A nanobody against a helical face of prefoldin subunit beta

The starting design was a nanobody modelled against a helix of prefoldin subunit beta from Methanosphaera sp.

Target sequence: MDIQQNVQEQLNQFQQVQQQAQSIAMQKQTVSLQINEAKKALDELSKTNDDQEVYKTAGPLLIKTTKAESEAELKDNIEMLEIRQKTIEKQEKRISSRLEELQTSLKTAMSQIQQ

Starting nanobody: QVQLQESGGGVVGPGGSLRLACAFSGRTSEVSSPAWFRQTPGEERDFVAAINGSGTMTSYGDFVEGRFTITRDNAKNTVNLQMNFLKPEDTADYYCAARSRWSSSGGWPYWGQGTQVTVSS

Modelled complex:
């Protein structure tokens, strides 16, 4: 493989991993917002009486539910979102390490062209 | 008291499929977010998959890569893990686990005894 073809292949790999890093960062932000939203809803719900009317959205509809059912659902969802967040954080670390590795390899390959 | 029992483990060739099942018994209303973990000897447990109480959210470990699907059947108090395109690296003891709906502390207080999956190369 000649040096020019090697540089192009490493550049393609770097760009591919960089796109993955951007996608993971967006997923991380989305999950963080979902957790904050669910925790805020749970906090507001804790301030209501047990018999107070509670509604949830189901597409275009508002459906009456109970405080107890809503609390259980919110707690379940927060637990699942926190699991997903941990997975995303692991992926982010792996992608960051891979990106640093490729950046170093690309710099080395480019310096070989100048010689 | 909640009891979890796994089944469906076995030996399969690379690229094969297995379906694991986990049955809950006892105070099943305590179960929140059932999950699957796996472990090879001398290593820590790896998260495989989890599903929330309503079945509307799932989460998977990164090594799953779309090959496994977790589902639950509330009428039968079971959680299933469909495993497709199995690789030798998937060889492990697979454990069913669950969170407690009533505990304020995190973690996985409920565990099954495990079922062995072996993918022969």
């Amino acid at each position: 493989m000649d040096i020019q073809q090697n540089v192009q292949e490493q550049l393609n790999q770097f760009q591919q991993v960089q796109q993955q890093a951007q996608s993971i960062a967006m997923q991380k932000q989305t999950v963080s917002l979902q957790i904050n939203e669910a925790k805020k809803a749970l906090d507001e719900l804790s301030k209501t009486n047990d018999d107070q009317e509670v509604y949830k959205t189901a597409g275009p509809l508002l459906i009456k539910t109970t405080k107890a059912e809503s609390e259980a659902e919110l707690k379940d969802n927060i637990e699942m979102l926190e699991i997903r967040q941990k997975t995303i954080e692991k992926q982010e670390k792996r992608i960051s390490s891979r990106l640093e590795e490729l950046q170093t390899s690309l710099k080395t390959a480019m310096s070989q062209i100048q010689q | 008291q909640v009891q979890l029992q796994e089944s469906g483990g076995g030996v399969v060739g690379p690229g094969g499929s297995l379906r694991l099942a986990c049955a809950f018994s006892g105070r099943t209303s305590e179960v929140s977010s059932p999950a699957w973990f796996r472990q090879t000897p001398g290593e820590e447990r790896d998260f495989v998959a989890a599903i929330n109480g309503s079945g509307t959210m799932t989460s998977y470990g990164d090594f799953v890569e779309g090959r496994f699907t977790i589902t639950r059947d509330n009428a039968k108090n079971t959680v299933n893990l469909q495993m497709n395109f199995l690789k030798p690296e998937d060889t492990a003891d697979y454990y069913c686990a669950a969170r407690s709906r009533w505990s304020s502390s995190g973690g996985w207080p409920y565990w099954g005894q495990g079922t062995q999956v072996t993918v022969s190369s």

All structures were predicted, and each mutation's effect was inferred from the computed interface rather than measured. Numbering is sequential along each chain and follows no antibody scheme.

The nanobody's CDR2 covered target Met80 with Ala50, Asn52 and Met57, while its Phe47 and Trp108 rested against target Ile83. Around this hydrophobic patch, binder Ser32, Asn52 and Gly53 made hydrogen bonds, and binder Arg99 and Asp62 formed salt bridges with target Glu79 and Arg94, respectively.

The Ser33Phe/Asn52Met mutant showed a loss in predicted binding relative to the starting design. Binder Ser33 had grazed target Asp76, Glu79 and Met80, and Asn52 had hydrogen-bonded to target Asn77. The mutant could not be placed reliably, so crowding by the larger side chains was only a possible explanation.

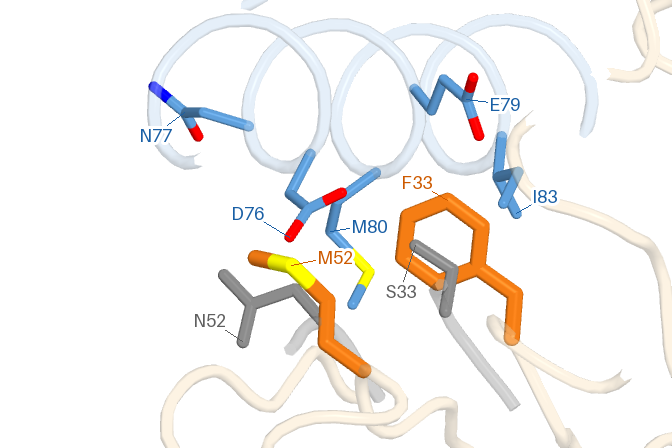
Ser33Phe/Asn52Met near target Asp76, Asn77, Glu79 and Met80, with old side chains gray, new ones orange and target residues blue. The close-ups each come from a single predicted structure, whose polar contacts are dashed; the discussion ignores those that don't recur across predictions.

Ile51His/Asn52Val was predicted to be a poorer binder than the starting design. Binder Ile51 had only brushed target Met80, and valine at 52 could not reproduce the asparagine's hydrogen bond. No dependable pose emerged, and neither mutation could be blamed alone.

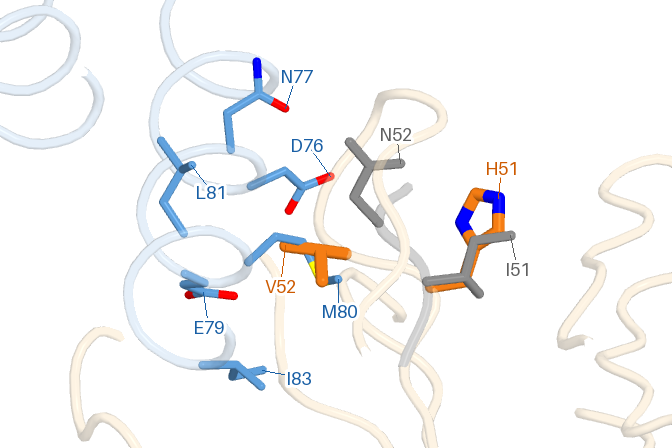
Ile51His/Asn52Val laid onto the earlier pose, near target Asp76, Asn77 and Met80.

Introducing Thr58Ile/Arg101Tyr lowered the predicted affinity. Both original residues had been peripheral, binder Thr58 beside target Met80 and binder Arg101 beside target Ala72 and Asp76. Removing a positive charge near an acidic surface may have mattered, but the mutant's placement was too uncertain to tell.

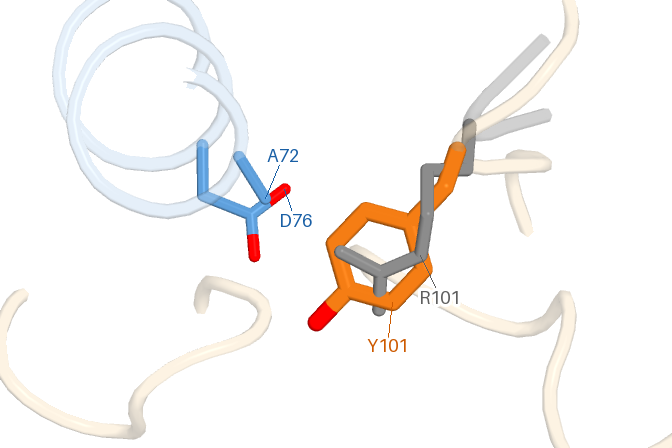
Arg101Tyr laid onto the earlier pose, near target Ala72 and Asp76.

With Ser32Leu, predicted binding held, and the starting design was retained. Hydrogen bonds from the serine to target Asp76 and Glu79 gave way to leucine packing against Asp76. Either those bonds contributed little or the packing made up for them.

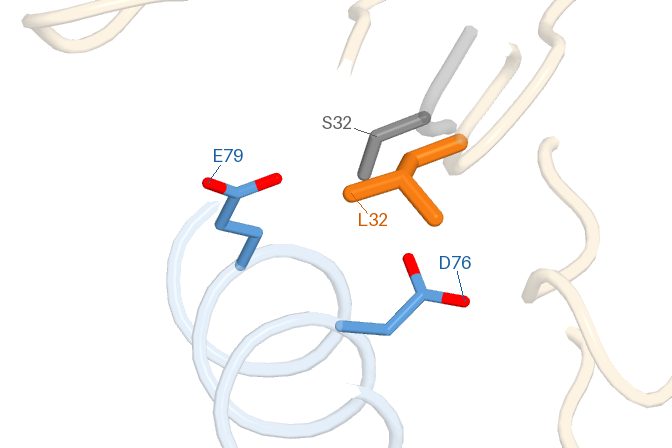
Ser32Leu beside target Asp76 and Glu79.

With Ile51Val/Gly53Ser, the nanobody was predicted to grip the target about as well as before. Valine, like isoleucine, scarcely reached target Met80. Binder Ser53 kept the backbone hydrogen bond to target Asp76 and added one through its side chain, while binder Asp46 gained a salt bridge to target Lys90. These polar additions brought no evident benefit, and neither mutation was kept.

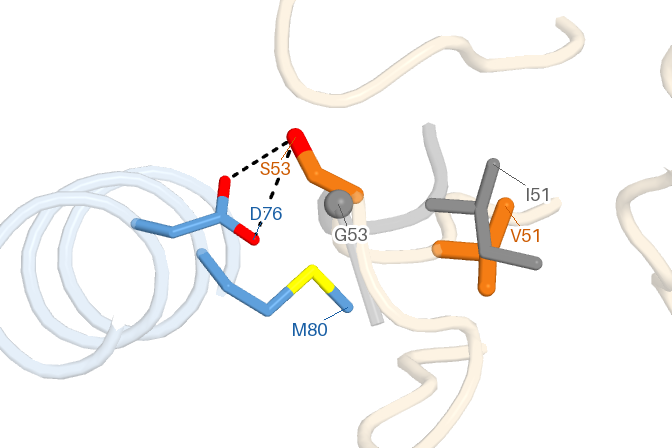
Ile51Val/Gly53Ser beside target Asp76 and Met80.

As a result of Ala50Trp/Ser59Arg, predicted affinity fell. Binder Ala50 had lain against target Met80, and Ser59 had skimmed target Met80, Ile83, Arg84 and Thr87. The indole may have been too large, or the arginine repelled by target Arg84, but there was no trustworthy pose to support either idea.

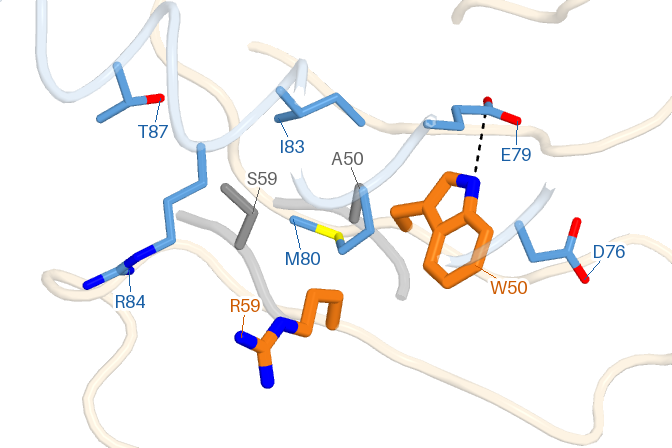
Ala50Trp/Ser59Arg near target Met80, Ile83, Arg84 and Thr87.

The Asn52Ser/Ser59Leu mutant showed a gain in predicted binding and became the best design so far. Binder Ser52 gave up the hydrogen bond to target Asn77 and settled against Asp76 and Met80. Leu59 packed against target Ile83 and Arg84, plausibly extending the hydrophobic cover. The binder's hydrogen bond to target Asp76 passed from Gly53 to Ser54, and its Ala50 lost its packing with target Met80. The gain belonged to the pair of mutations.

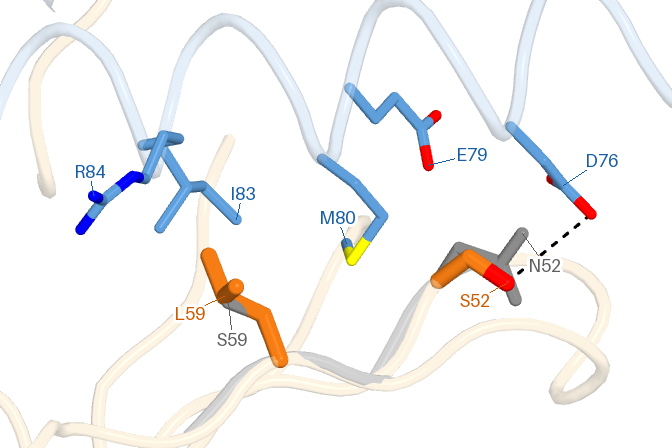
Asn52Ser/Ser59Leu near target Asp76, Met80, Ile83 and Arg84, with the old binder laid onto the new pose.

Ser52Tyr/Trp108Tyr was predicted to bind far worse than this new design. It put an aromatic ring where binder Ser52 had fitted against target Asp76 and Met80, and shrank the ring system that had covered target Ile83. Either could have disrupted the interface, which was no longer modelled with confidence.

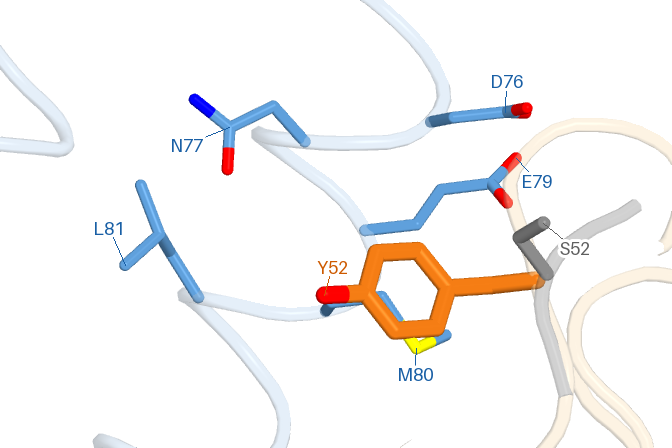
Ser52Tyr laid onto the earlier pose, near target Asp76, Asn77 and Met80.

Introducing Ser33Ala raised the predicted affinity, and the mutation was carried forward. Binder Ser33 had by now formed a hydrogen bond to target Glu79, whereas alanine simply packed against it. Elsewhere, binder Asp62 gained a hydrogen bond to target Gln91, and binder Glu44 stopped packing against target Lys90. Burying a hydroxyl costs its interactions with water, and this one may not have repaid that cost.

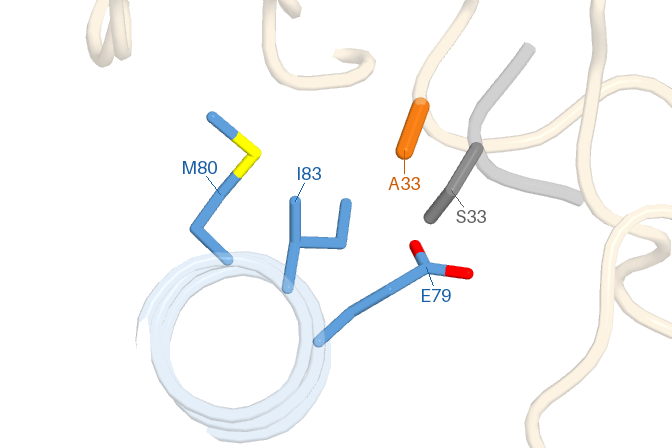
Ser33Ala beside target Glu79, Met80 and Ile83.

With Ser32Gly/Gly53Lys, predicted binding improved, making this the best design so far. Position 32 lost its hydrogen bond to target Glu79, and binder Lys53 hardly touched target Asp76. The new contacts arose elsewhere: the binder's Ala33 backbone bonded to target Glu79, its Ala50 met target Ile83, and its Arg101 met target Lys75, although framework salt bridges to target Lys90 and Arg94 were lost. A resettling of the loops, or added positive charge near the acidic patch, could have been responsible.

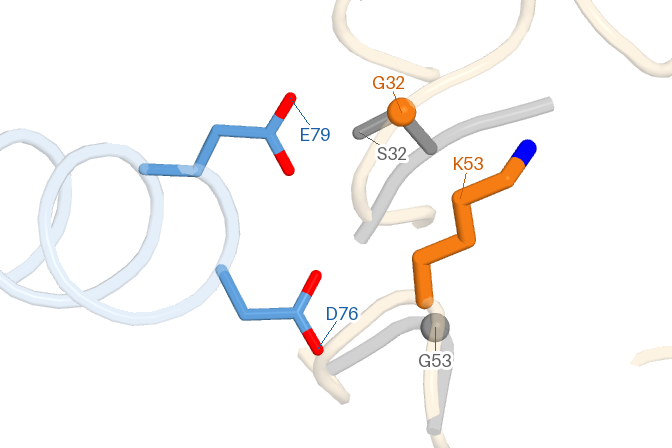
Ser32Gly/Gly53Lys beside target Asp76 and Glu79.

With Lys53Pro/Met57Gln, the nanobody was predicted to grip less well. Proline packed against target Asp76. Glutamine hydrogen-bonded to target Asn77, but of the methionine's packing across Asp76, Asn77 and Met80 it kept only the last. Binder Arg101 also lost its packing against target Lys75 and Glu79, so the new contacts apparently did not offset the losses.

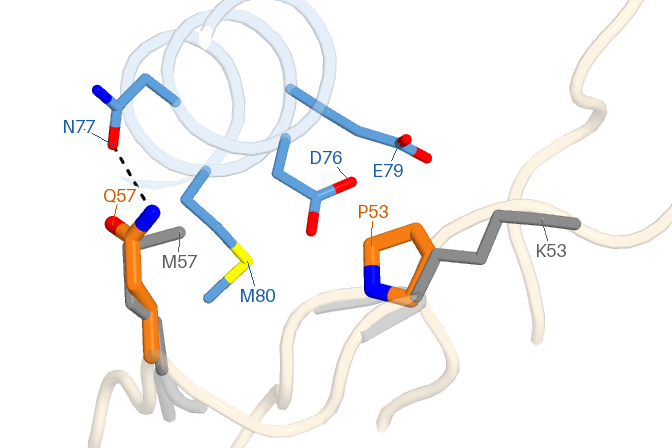
Lys53Pro/Met57Gln near target Asp76, Asn77 and Met80.

As a result of Ile51Phe/Lys53Arg, predicted affinity dropped sharply. Binder Phe51 grazed target Glu79 instead of Met80, and Arg53 engaged the same glutamate through packing and a backbone hydrogen bond. Despite some gains elsewhere, binder Ala33 lost its hold on target Glu79, as did binder Ala50 on target Ile83, suggesting that the loops had shifted to a poorer fit.

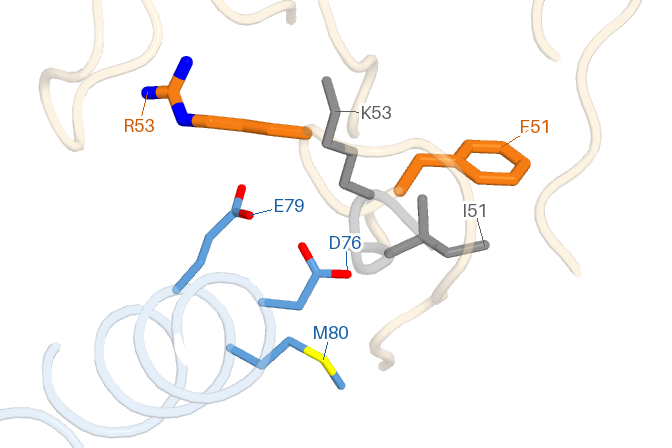
Ile51Phe/Lys53Arg near target Asp76, Glu79 and Met80.

The Ala33Ser/Arg99Leu mutant matched the best design so far in predicted binding and was not adopted. Serine added a hydrogen bond to target Glu79. Leucine gave up the arginine's salt bridge, by then with target Glu82, but packed against Glu79 as well as Ile83, and the binder's Gly106 backbone bonded to target Lys86. Since alanine had earlier outperformed serine at 33, opposing effects may have cancelled.

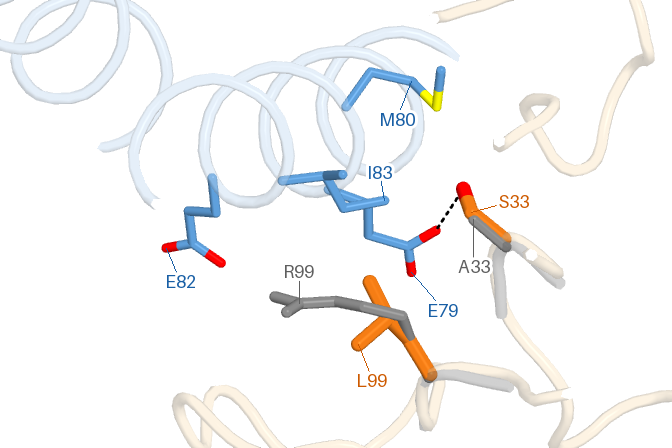
Ala33Ser/Arg99Leu near target Glu79, Glu82 and Ile83.

Ala50Val/Arg101Tyr was predicted to be a weaker binder. Valine reached target Met80 as well as Ile83, but tyrosine merely brushed target Lys75, where arginine had packed and formed salt bridges to Asp76 and Glu79. Lost charge pairing was a plausible cause, even though binder Arg99 picked up a salt bridge to target Glu79, but the valine's share was not isolated.

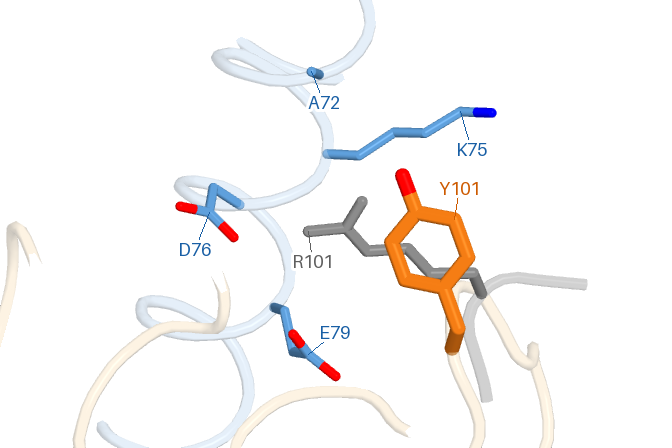
Arg101Tyr near target Lys75, Asp76 and Glu79.

Introducing Trp102Tyr left the predicted affinity about the same, and tryptophan was retained. Neither ring made a lasting contact with the target, which was consistent with a neutral exchange.

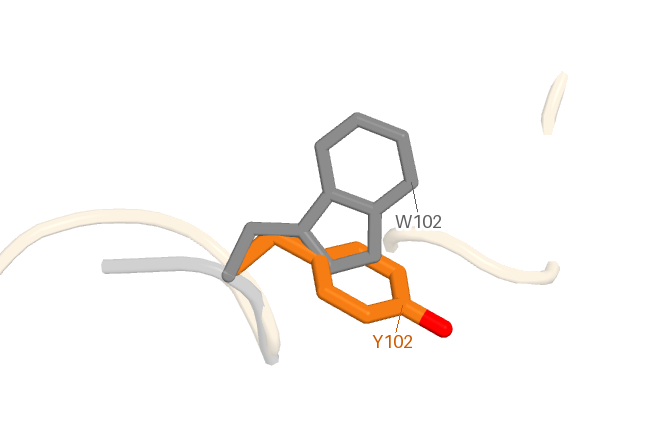
Trp102Tyr, with no target residue close enough to be drawn.

With Ser52Phe/Ser54Met, predicted binding worsened greatly, and no reliable pose was found. Binder Ser54 had held target Asp76 through both backbone and hydroxyl, and methionine could not replace the latter. Phenylalanine again put bulk at 52, where serine had sat close against target Asp76 and Met80. Either change could have done the damage.

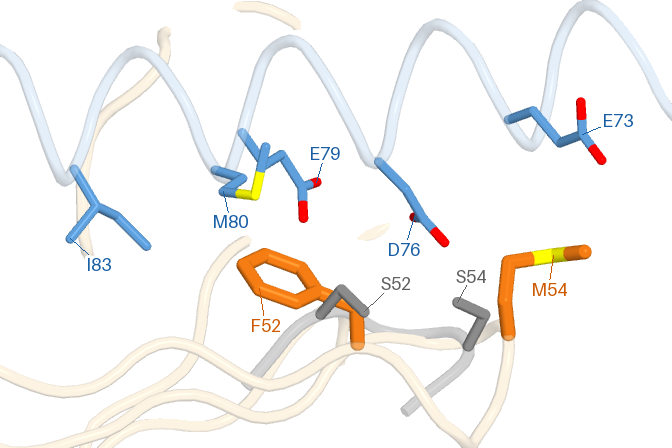
Ser52Phe/Ser54Met near target Glu73, Asp76, Glu79 and Met80.

With Ser54Thr, the nanobody's predicted grip weakened. Threonine kept a side-chain hydrogen bond to target Asp76, but the backbone bond disappeared, as did the packing of binder Arg101 against target Lys75 and Glu79. An extra methyl group seemed enough to disturb the local geometry.

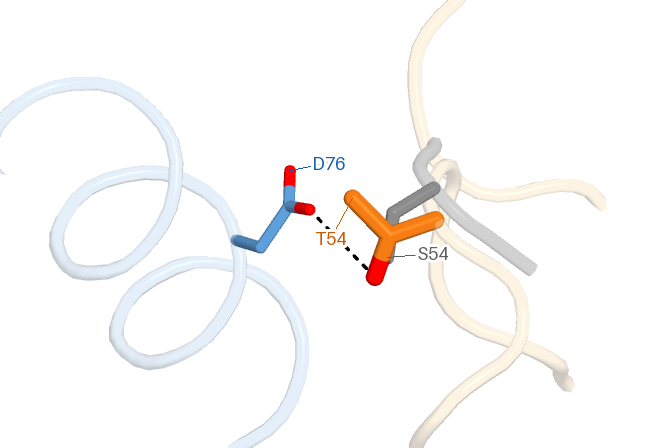
Ser54Thr beside target Asp76.

The best design overall was Ser32Gly/Ser33Ala/Asn52Ser/Gly53Lys/Ser59Leu. It was predicted to bind far better than the starting design, with an interface modelled at moderate confidence.

Final nanobody: QVQLQESGGGVVGPGGSLRLACAFSGRTSEVGAPAWFRQTPGEERDFVAAISKSGTMTLYGDFVEGRFTITRDNAKNTVNLQMNFLKPEDTADYYCAARSRWSSSGGWPYWGQGTQVTVSS

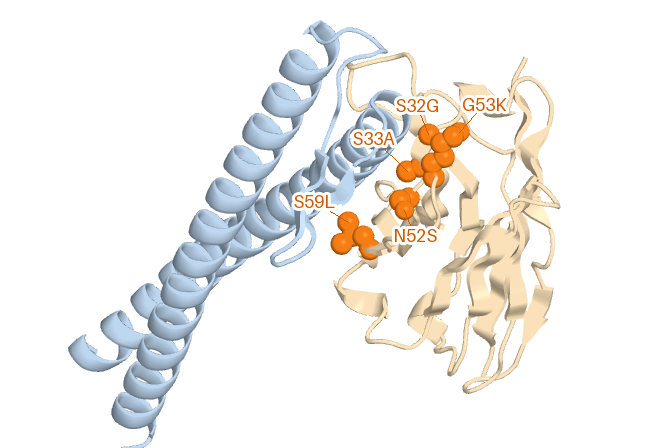
The final complex, with the target pale blue, the binder pale orange and side chains that differ from the start as orange spheres.

The predictions favored a binder that covered target Met80 and Ile83 with largely nonpolar side chains, here Phe47, Ala50, Met57, Leu59 and Trp108. At the acidic patch of target Asp76, Glu79 and Glu82, they favored small binder residues close to the helix, namely Ala33, Ser52 and a hydrogen-bonding Ser54, with Arg101 reaching in to pair charges. Binder Arg99 also formed a salt bridge but appeared more replaceable, and Gly32 and Lys53 helped as a pair despite little direct contact. Farther along, framework Arg45, Asp46 and Asp62 made polar contacts with target Lys90 and Gln91.

The predictions disfavored threonine at binder position 54, and combinations that included aromatic residues at 51 or 52, larger residues at 50, or tyrosine at 101. Extra hydrogen bonds were a poor guide to predicted affinity, which seemed to depend more on how well the loops fitted against the helix.